The nanobody covers a patch of helices and loops on a DUF2267 domain-containing protein from Actinomycetes. One helical stretch offers an asparagine, a tyrosine, an alanine and an arginine. Another ends in a pair of aspartates and runs into a loop bearing proline, phenylalanine and glutamate, so charged and nonpolar groups lie close together.

Target sequence: MTPTGYPAFDSTLKKTNGILKQIERSYSWPKERRNQSYAALRVVLHTLRDRLTVEEAAQLSAQLPLLVRGIYFEGWDPSKVPIKMHRDDFLRRIRDDFPFELPDGIERLVGTTLEALRRHVTVGEWNDVRASLPKDLVAILP

Starting nanobody: QVQLVESGGGLVQAGGSLRLSCAASGSIIGKSASGWYRQAPGKQRELVAAILIDGLISYADSVKGRFTLSRDNAKNTVYLQMNSLKPEDTAVYYCNVQWYEPYWGQGTQVTVSS

This is the structural model for those sequences.
Amino acid sequence: MTPTGYPAFDSTLKKTNGILKQIERSYSWPKERRNQSYAALRVVLHTLRDRLTVEEAAQLSAQLPLLVRGIYFEGWDPSKVPIKMHRDDFLRRIRDDFPFELPDGIERLVGTTLEALRRHVTVGEWNDVRASLPKDLVAILP
Amino acid sequence: QVQLVESGGGLVQAGGSLRLSCAASGSIIGKSASGWYRQAPGKQRELVAAILIDGLISYADSVKGRFTLSRDNAKNTVYLQMNSLKPEDTAVYYCNVQWYEPYWGQGTQVTVSS
């Protein structure tokens, strides 16, 4: 990876790669499978974003690293949110848009990815997100 | 519940081309991730190319620039155009659709002779 030479850009790249590496380490995926950890981050971010109201989605986004925030907002249609989701709908939407094989199912991947994201969000904001969700869906947030 | 029918495999000389097709038994292409995997003898099955619901396509590094994935939602079909084929591309190619659970085709053999 070649630094950009601008500290703010290098910082967001480092933070984003750190999230991907945390997912990869949990699965013992080699760095050649970065497309898998990226797909996981993307689909989890998009599904969570779409579960939140416009206000909630904006509040969460303000705490994400700059590049992660860009991924989070890619393709967002605020006129169609919040999409009502309980636990099974949330997991199904992620499963349906994750093309790689997972021998132990999607729930572990979701939990791993959310844990990596949580480290970049204040306890207060994370608790606000949790409070906005149904109980069965909250159970999968770390 | 979902049936996937692959076609288009065969024997081809290095540098040649093949086009794989995968027809799904329901209106699910475009509503879930779909694509192609391959498995060479003695190796693990690997993703070749996948298209997500919103149309974003992911390719294995080994096939970028040579293979093109596309889909036709009206025909419930995904296609893999394989150009500049190499002996290393020899494998059984499987269609995959992620509809509530993963579904797989029966596999189609692609053999690239040197």

Residues are numbered sequentially along each chain, not by an antibody scheme. At the start, the binder's CDR1 and CDR3 loops meet the target around Asp96, while CDR2 reaches target Arg42, Asp97 and Pro99. The binder's framework lies against the target loop from Pro99 to Glu101. All structures and outcomes here are computed predictions, with no laboratory measurement behind them.

The first step pairs S32G in CDR1 with Y59L in CDR2, and predicted affinity increases. Before and after, binder position 32 only grazes target Asp96, and position 59 only grazes target Asn35, so the contacts do not explain the gain. Glycine may let the loop adopt a more comfortable backbone shape, but neither mutation can be credited alone. Both enter the running best.

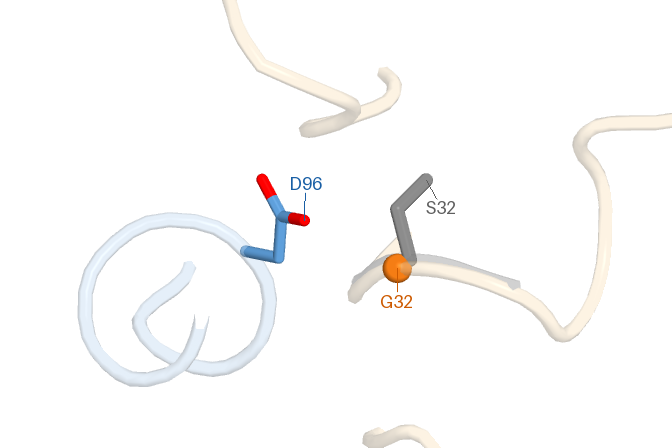
S32G beside target Asp96, with the old side chain in gray, the new residue in orange and the target in blue. In every panel, a dashed line is a polar contact in that particular model; the discussion ignores those that don't recur across predictions.

With L56Y in CDR2, predicted affinity increases again. The leucine rested against target Arg42, and the tyrosine keeps that contact while also reaching target Tyr38. A broad ring plausibly suits these neighbors, since both have flat groups to lie against. Elsewhere, binder Leu47 gains contact with target Pro99, while binder Ser58 and Gln98 lose hydrogen bonds to target Asn35 and the Phe98 backbone, respectively. Tyr56 is carried forward.

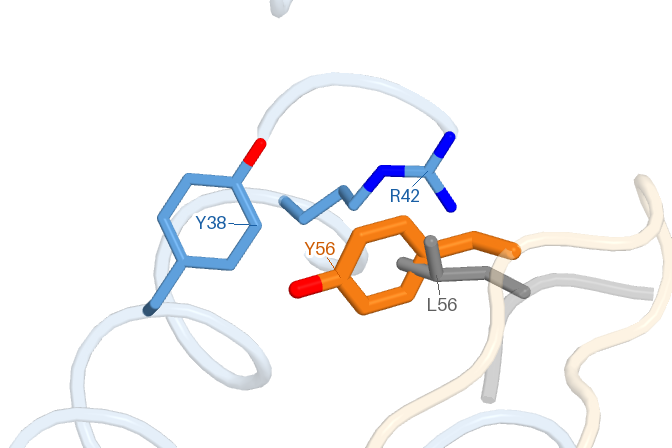
L56Y with target Tyr38 and Arg42.

Next come L52F and S58H, both in CDR2, which together increase predicted affinity. Binder Phe52 retains the leucine's contacts with target Asp97 and Pro99 and adds Ala39. Binder His58 settles against target Asn35 and Phe100, which the serine hardly reached. The larger rings seem to fill space left open before, though their shares of the gain are unknown. Both join the running best.

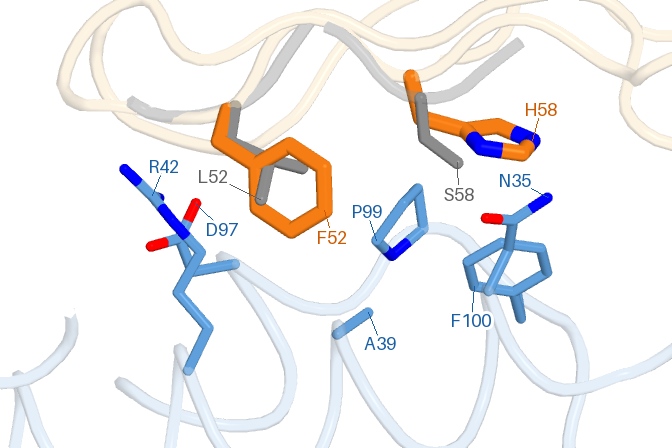
L52F and S58H among target Asn35, Ala39, Arg42, Asp97, Pro99 and Phe100.

F52L and Y56L put the two leucines back, and predicted affinity decreases sharply. Binder position 52 loses target Ala39, and position 56 loses target Tyr38. The binder's His58 also trades target Asn35 for Ala39. Leucine is hydrophobic too, so the result suggests that the reach and flat shape of the rings matter. The running best keeps Phe52 and Tyr56.

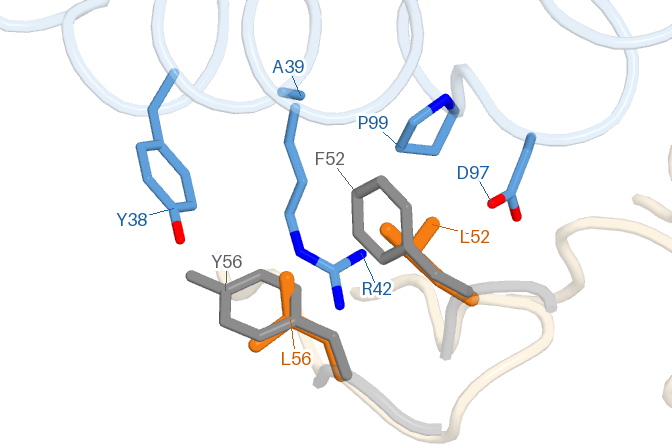
F52L and Y56L with target Tyr38, Ala39, Arg42, Asp97 and Pro99.

At the same positions, F52Q and Y56G bring a large decrease in predicted affinity. Binder Gln52 forms hydrogen bonds with target Arg42 and the Asp97 backbone but gives up Ala39 and Pro99. Binder Gly56 loses target Tyr38 and scarcely meets Arg42, and the binder's Leu47 and His58 lose packing as well. The new hydrogen bonds apparently cannot repay so much lost surface, and the pair is dropped.

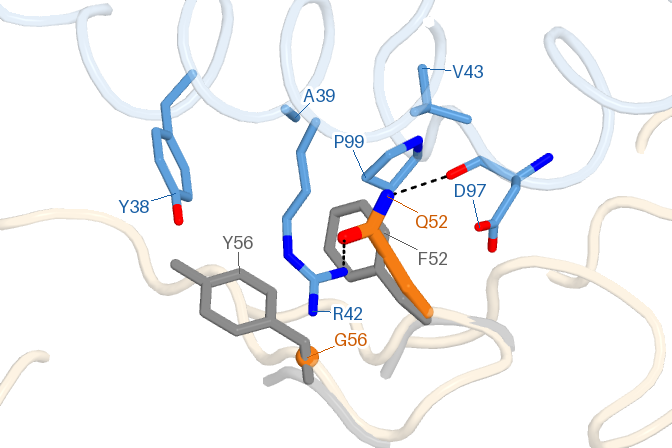
F52Q and Y56G near target Tyr38, Ala39, Arg42, Asp97 and Pro99.

When F52Y is combined with its CDR2 neighbor I53Y, predicted affinity decreases. Binder Tyr52 still lies on target Asp97 and Pro99 but no longer on Ala39, perhaps because its hydroxyl displaces the ring. Binder Tyr53 keeps the backbone hydrogen bond to target Asp97 without the isoleucine's packing there. Either loss could contribute, and neither mutation is kept.

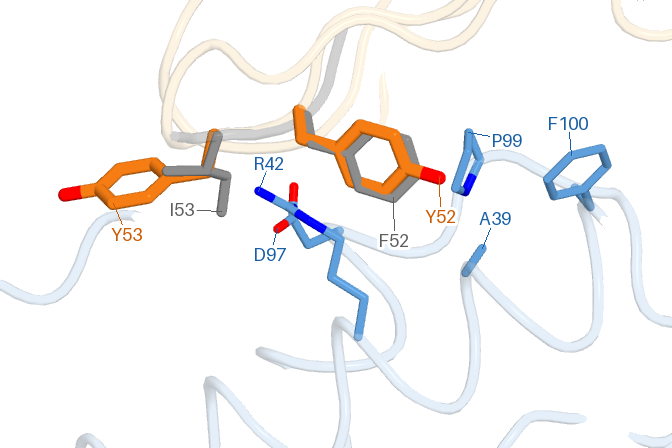
F52Y and I53Y with target Ala39, Arg42, Asp97, Pro99 and Phe100.

A33V in CDR1, together with I53H, also decreases predicted affinity. Locally the change looks attractive, as both binder residues keep their contacts and each adds a hydrogen bond to target Asp97. Binder Trp99 gains contact with target Asp96, too. However, the binder's framework Tyr37 loses its packing and hydrogen bond with target Glu101, so extra bulk at one site may disturb the fit at another. The running best stands.

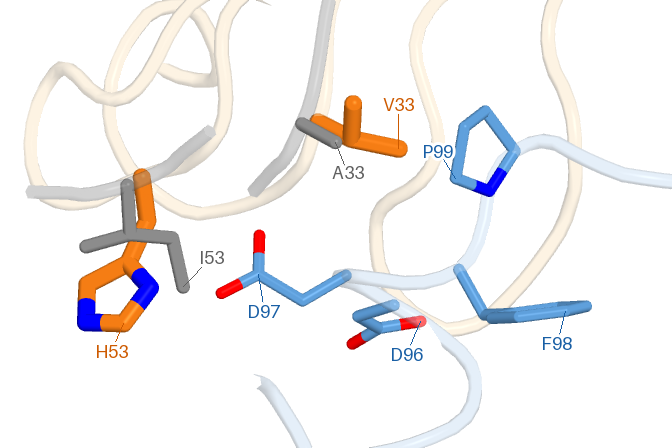
A33V and I53H along target Asp96, Asp97, Phe98 and Pro99.

Pairing I53Y with W99Y in CDR3 leaves predicted affinity about the same. Binder Tyr53 again holds the backbone hydrogen bond to target Asp97 and loses the packing, while position 99 remains at the fringe of the interface, near target Asp96. Unless the two effects cancel, Tyr53 is tolerated, which hints that F52Y was the costly half of the earlier pair. This variant is not adopted.

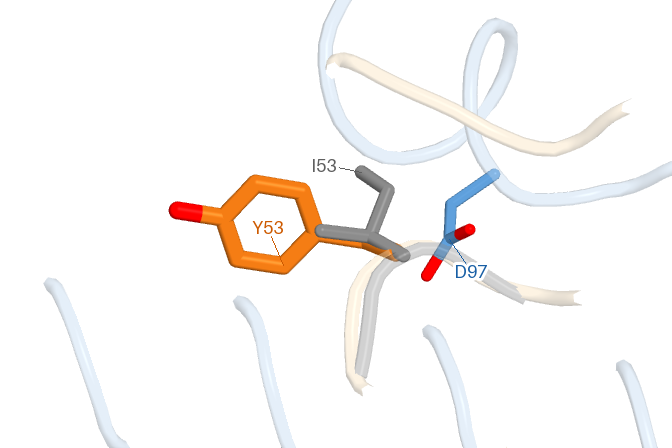
I53Y beside target Asp97.

I53N is then made alone, and predicted affinity decreases. The binder's backbone hydrogen bond to target Asp97 survives, but the packing against it disappears. Tyrosine lost the same packing without an evident penalty, so that cannot be the whole explanation. A small polar side chain may shield the hydrogen bond or support the loop less well than a bulky one. Ile53 stays.

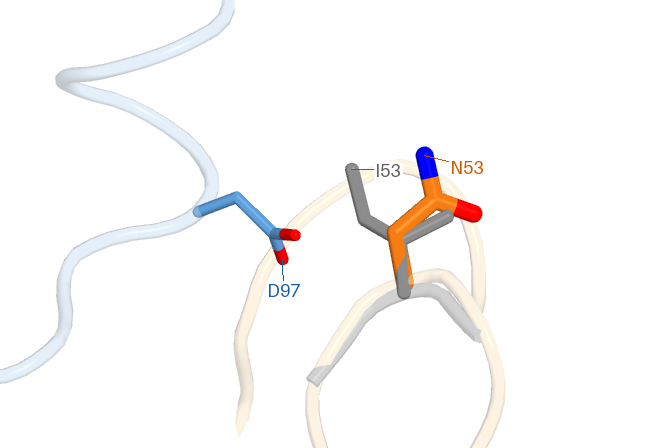
I53N beside target Asp97.

F52L with Q98E in CDR3 produces a steep decrease in predicted affinity. The variant cannot be placed reliably on the target, so its contacts are unknown. In the running best, binder Gln98 rests against target Asp96, where a glutamate could be repelled, and leucine at binder position 52 has previously fallen short of target Ala39. Both explanations are tentative, and both mutations are discarded.

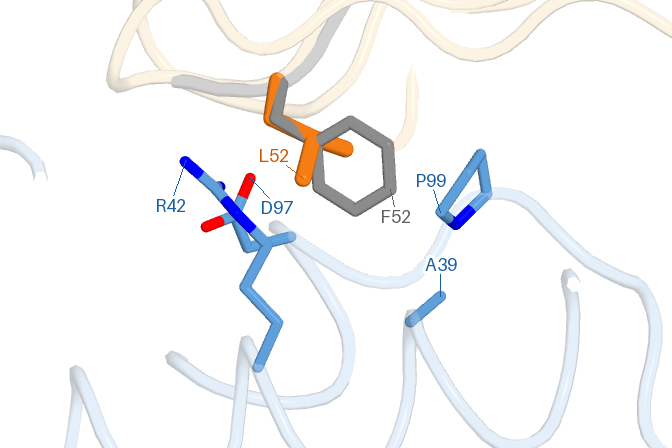
F52L, with the variant laid onto the earlier design's pose, near target Ala39, Arg42, Asp97 and Pro99.

After Y56N and H58R in CDR2, predicted affinity decreases greatly, and the nanobody is modelled in a different pose. Binder Asn56 hydrogen-bonds to target Asn35 and touches Pro99 and Phe100, in place of the tyrosine's Tyr38 and Arg42. Binder Arg58 merely brushes target Phe98 and Pro99, whereas the histidine lay against Asn35 and Phe100. The two rings may help set the binder's orientation, and the running best retains them.

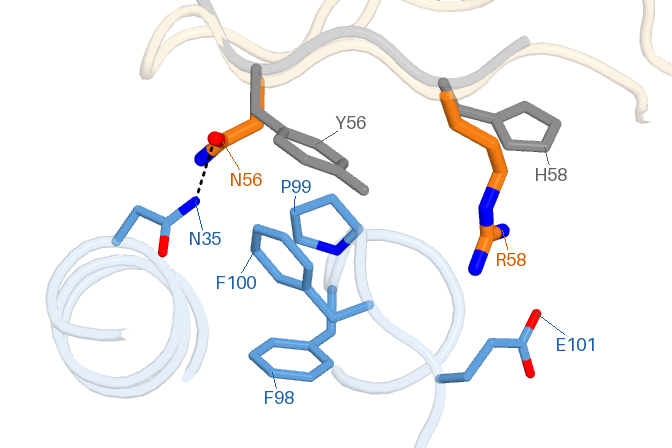
Y56N and H58R, with the old binder laid onto the new pose, near target Asn35, Phe98, Pro99, Phe100 and Glu101.

In CDR3, W99R and Y100S jointly decrease predicted affinity. Binder Arg99 makes a salt bridge with target Asp96, which the tryptophan only skimmed. Binder Ser100 preserves the backbone hydrogen bond to that aspartate but loses the tyrosine's packing against target Arg92. Exposed salt bridges compete with water, so this one may be worth less than the missing ring. The pair is set aside.

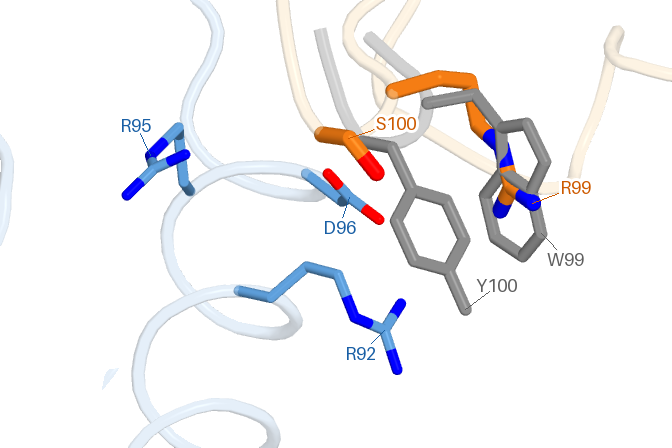
W99R and Y100S with target Arg92, Arg95 and Asp96.

The single CDR1 mutation G32H gives a large decrease in predicted affinity. The histidine presses against target Asp96, which glycine hardly met, and binder Gln98 gains packing and a hydrogen bond with target Pro99. These added contacts do not account for the loss. Crowding or backbone strain in the loop is a possible cause, and Gly32 remains.

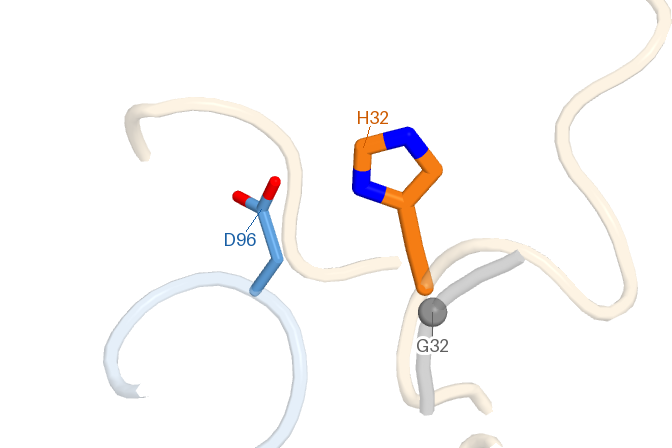
G32H beside target Asp96.

For G32N combined with I53F, predicted affinity decreases. Binder Asn32 makes only glancing contact with target Asp96 and Asp97, while binder Phe53 keeps the backbone hydrogen bond to Asp97 and loses the packing. The result fits a preference for glycine at position 32, though the two effects cannot be separated. Neither mutation is carried forward.

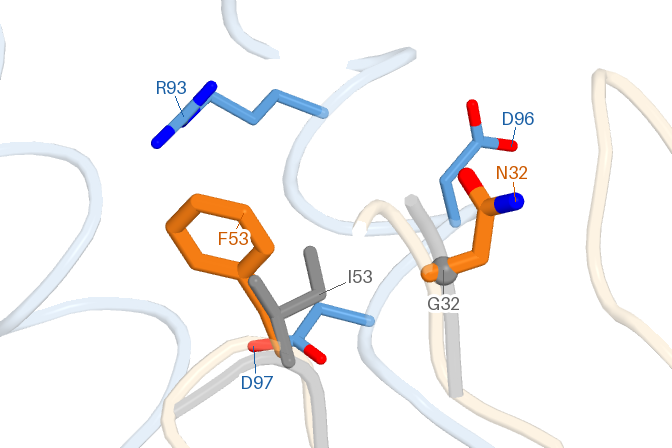
G32N and I53F with target Arg93, Asp96 and Asp97.

F52I in CDR2 and Y100R in CDR3 lead to a decrease in predicted affinity. Binder Ile52 touches target Asp97 but misses Ala39 and Pro99, and binder His58 shifts onto those two, leaving target Asn35 and Phe100. Binder Arg100 retains the backbone hydrogen bond to target Asp96 but puts a positive charge close to target Arg92. Poorer packing and repulsion may both contribute, and the running best is unchanged.

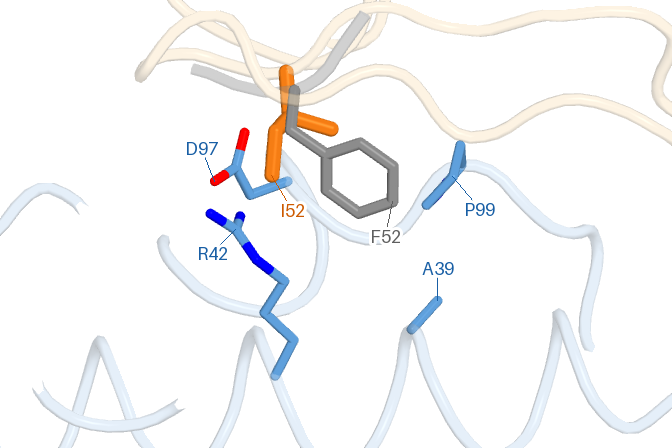
F52I with target Ala39, Arg42, Asp97 and Pro99.

The best design overall is the one reached in the third step, carrying S32G, L52F, L56Y, S58H and Y59L. Its predicted affinity is far higher than that of the starting nanobody, and its interface is modelled with confidence.

Final sequence: QVQLVESGGGLVQAGGSLRLSCAASGSIIGKGASGWYRQAPGKQRELVAAIFIDGYIHLADSVKGRFTLSRDNAKNTVYLQMNSLKPEDTAVYYCNVQWYEPYWGQGTQVTVSS

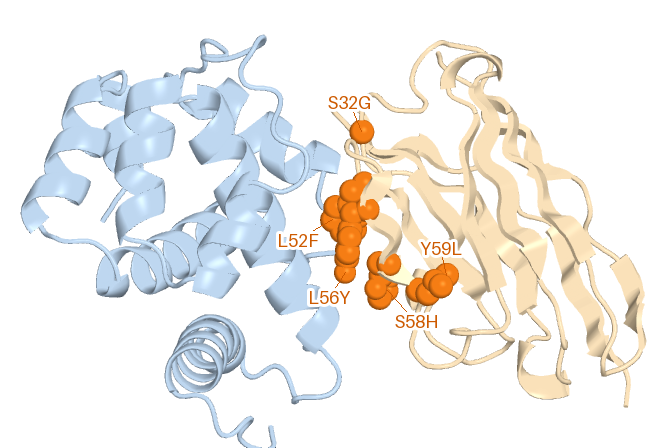
The whole final complex, with the target in pale blue, the binder in pale orange and the side chains that differ from the start as orange spheres.

Against this target, the predictions favor rings in the binder's CDR2: phenylalanine at 52 spanning target Ala39, Asp97 and Pro99, tyrosine at 56 against target Tyr38 and Arg42, and histidine at 58 against target Asn35 and Phe100. Of these, only Tyr56 is supported by a mutation made alone. They also favor glycine at binder position 32, a bulky residue such as isoleucine at 53, and probably a neutral Gln98 and an aromatic Tyr100, facing target Asp96 and Arg92 respectively.

Around these, the binder's backbone at Ala33, Ile53 and Tyr100 hydrogen-bonds to the target's aspartate pair, and binder Tyr37, Leu47 and Ala50 cover the loop from target Pro99 to Glu101. Salt bridges join binder Asp54 to target Arg42 and binder Arg45 to target Glu101, although no step tests them. The predictions argue against bulk at binder position 32, smaller side chains at 52 and 56, and like charges beside target Asp96 or Arg92. They also caution against trading a well-seated ring for a new hydrogen bond or salt bridge.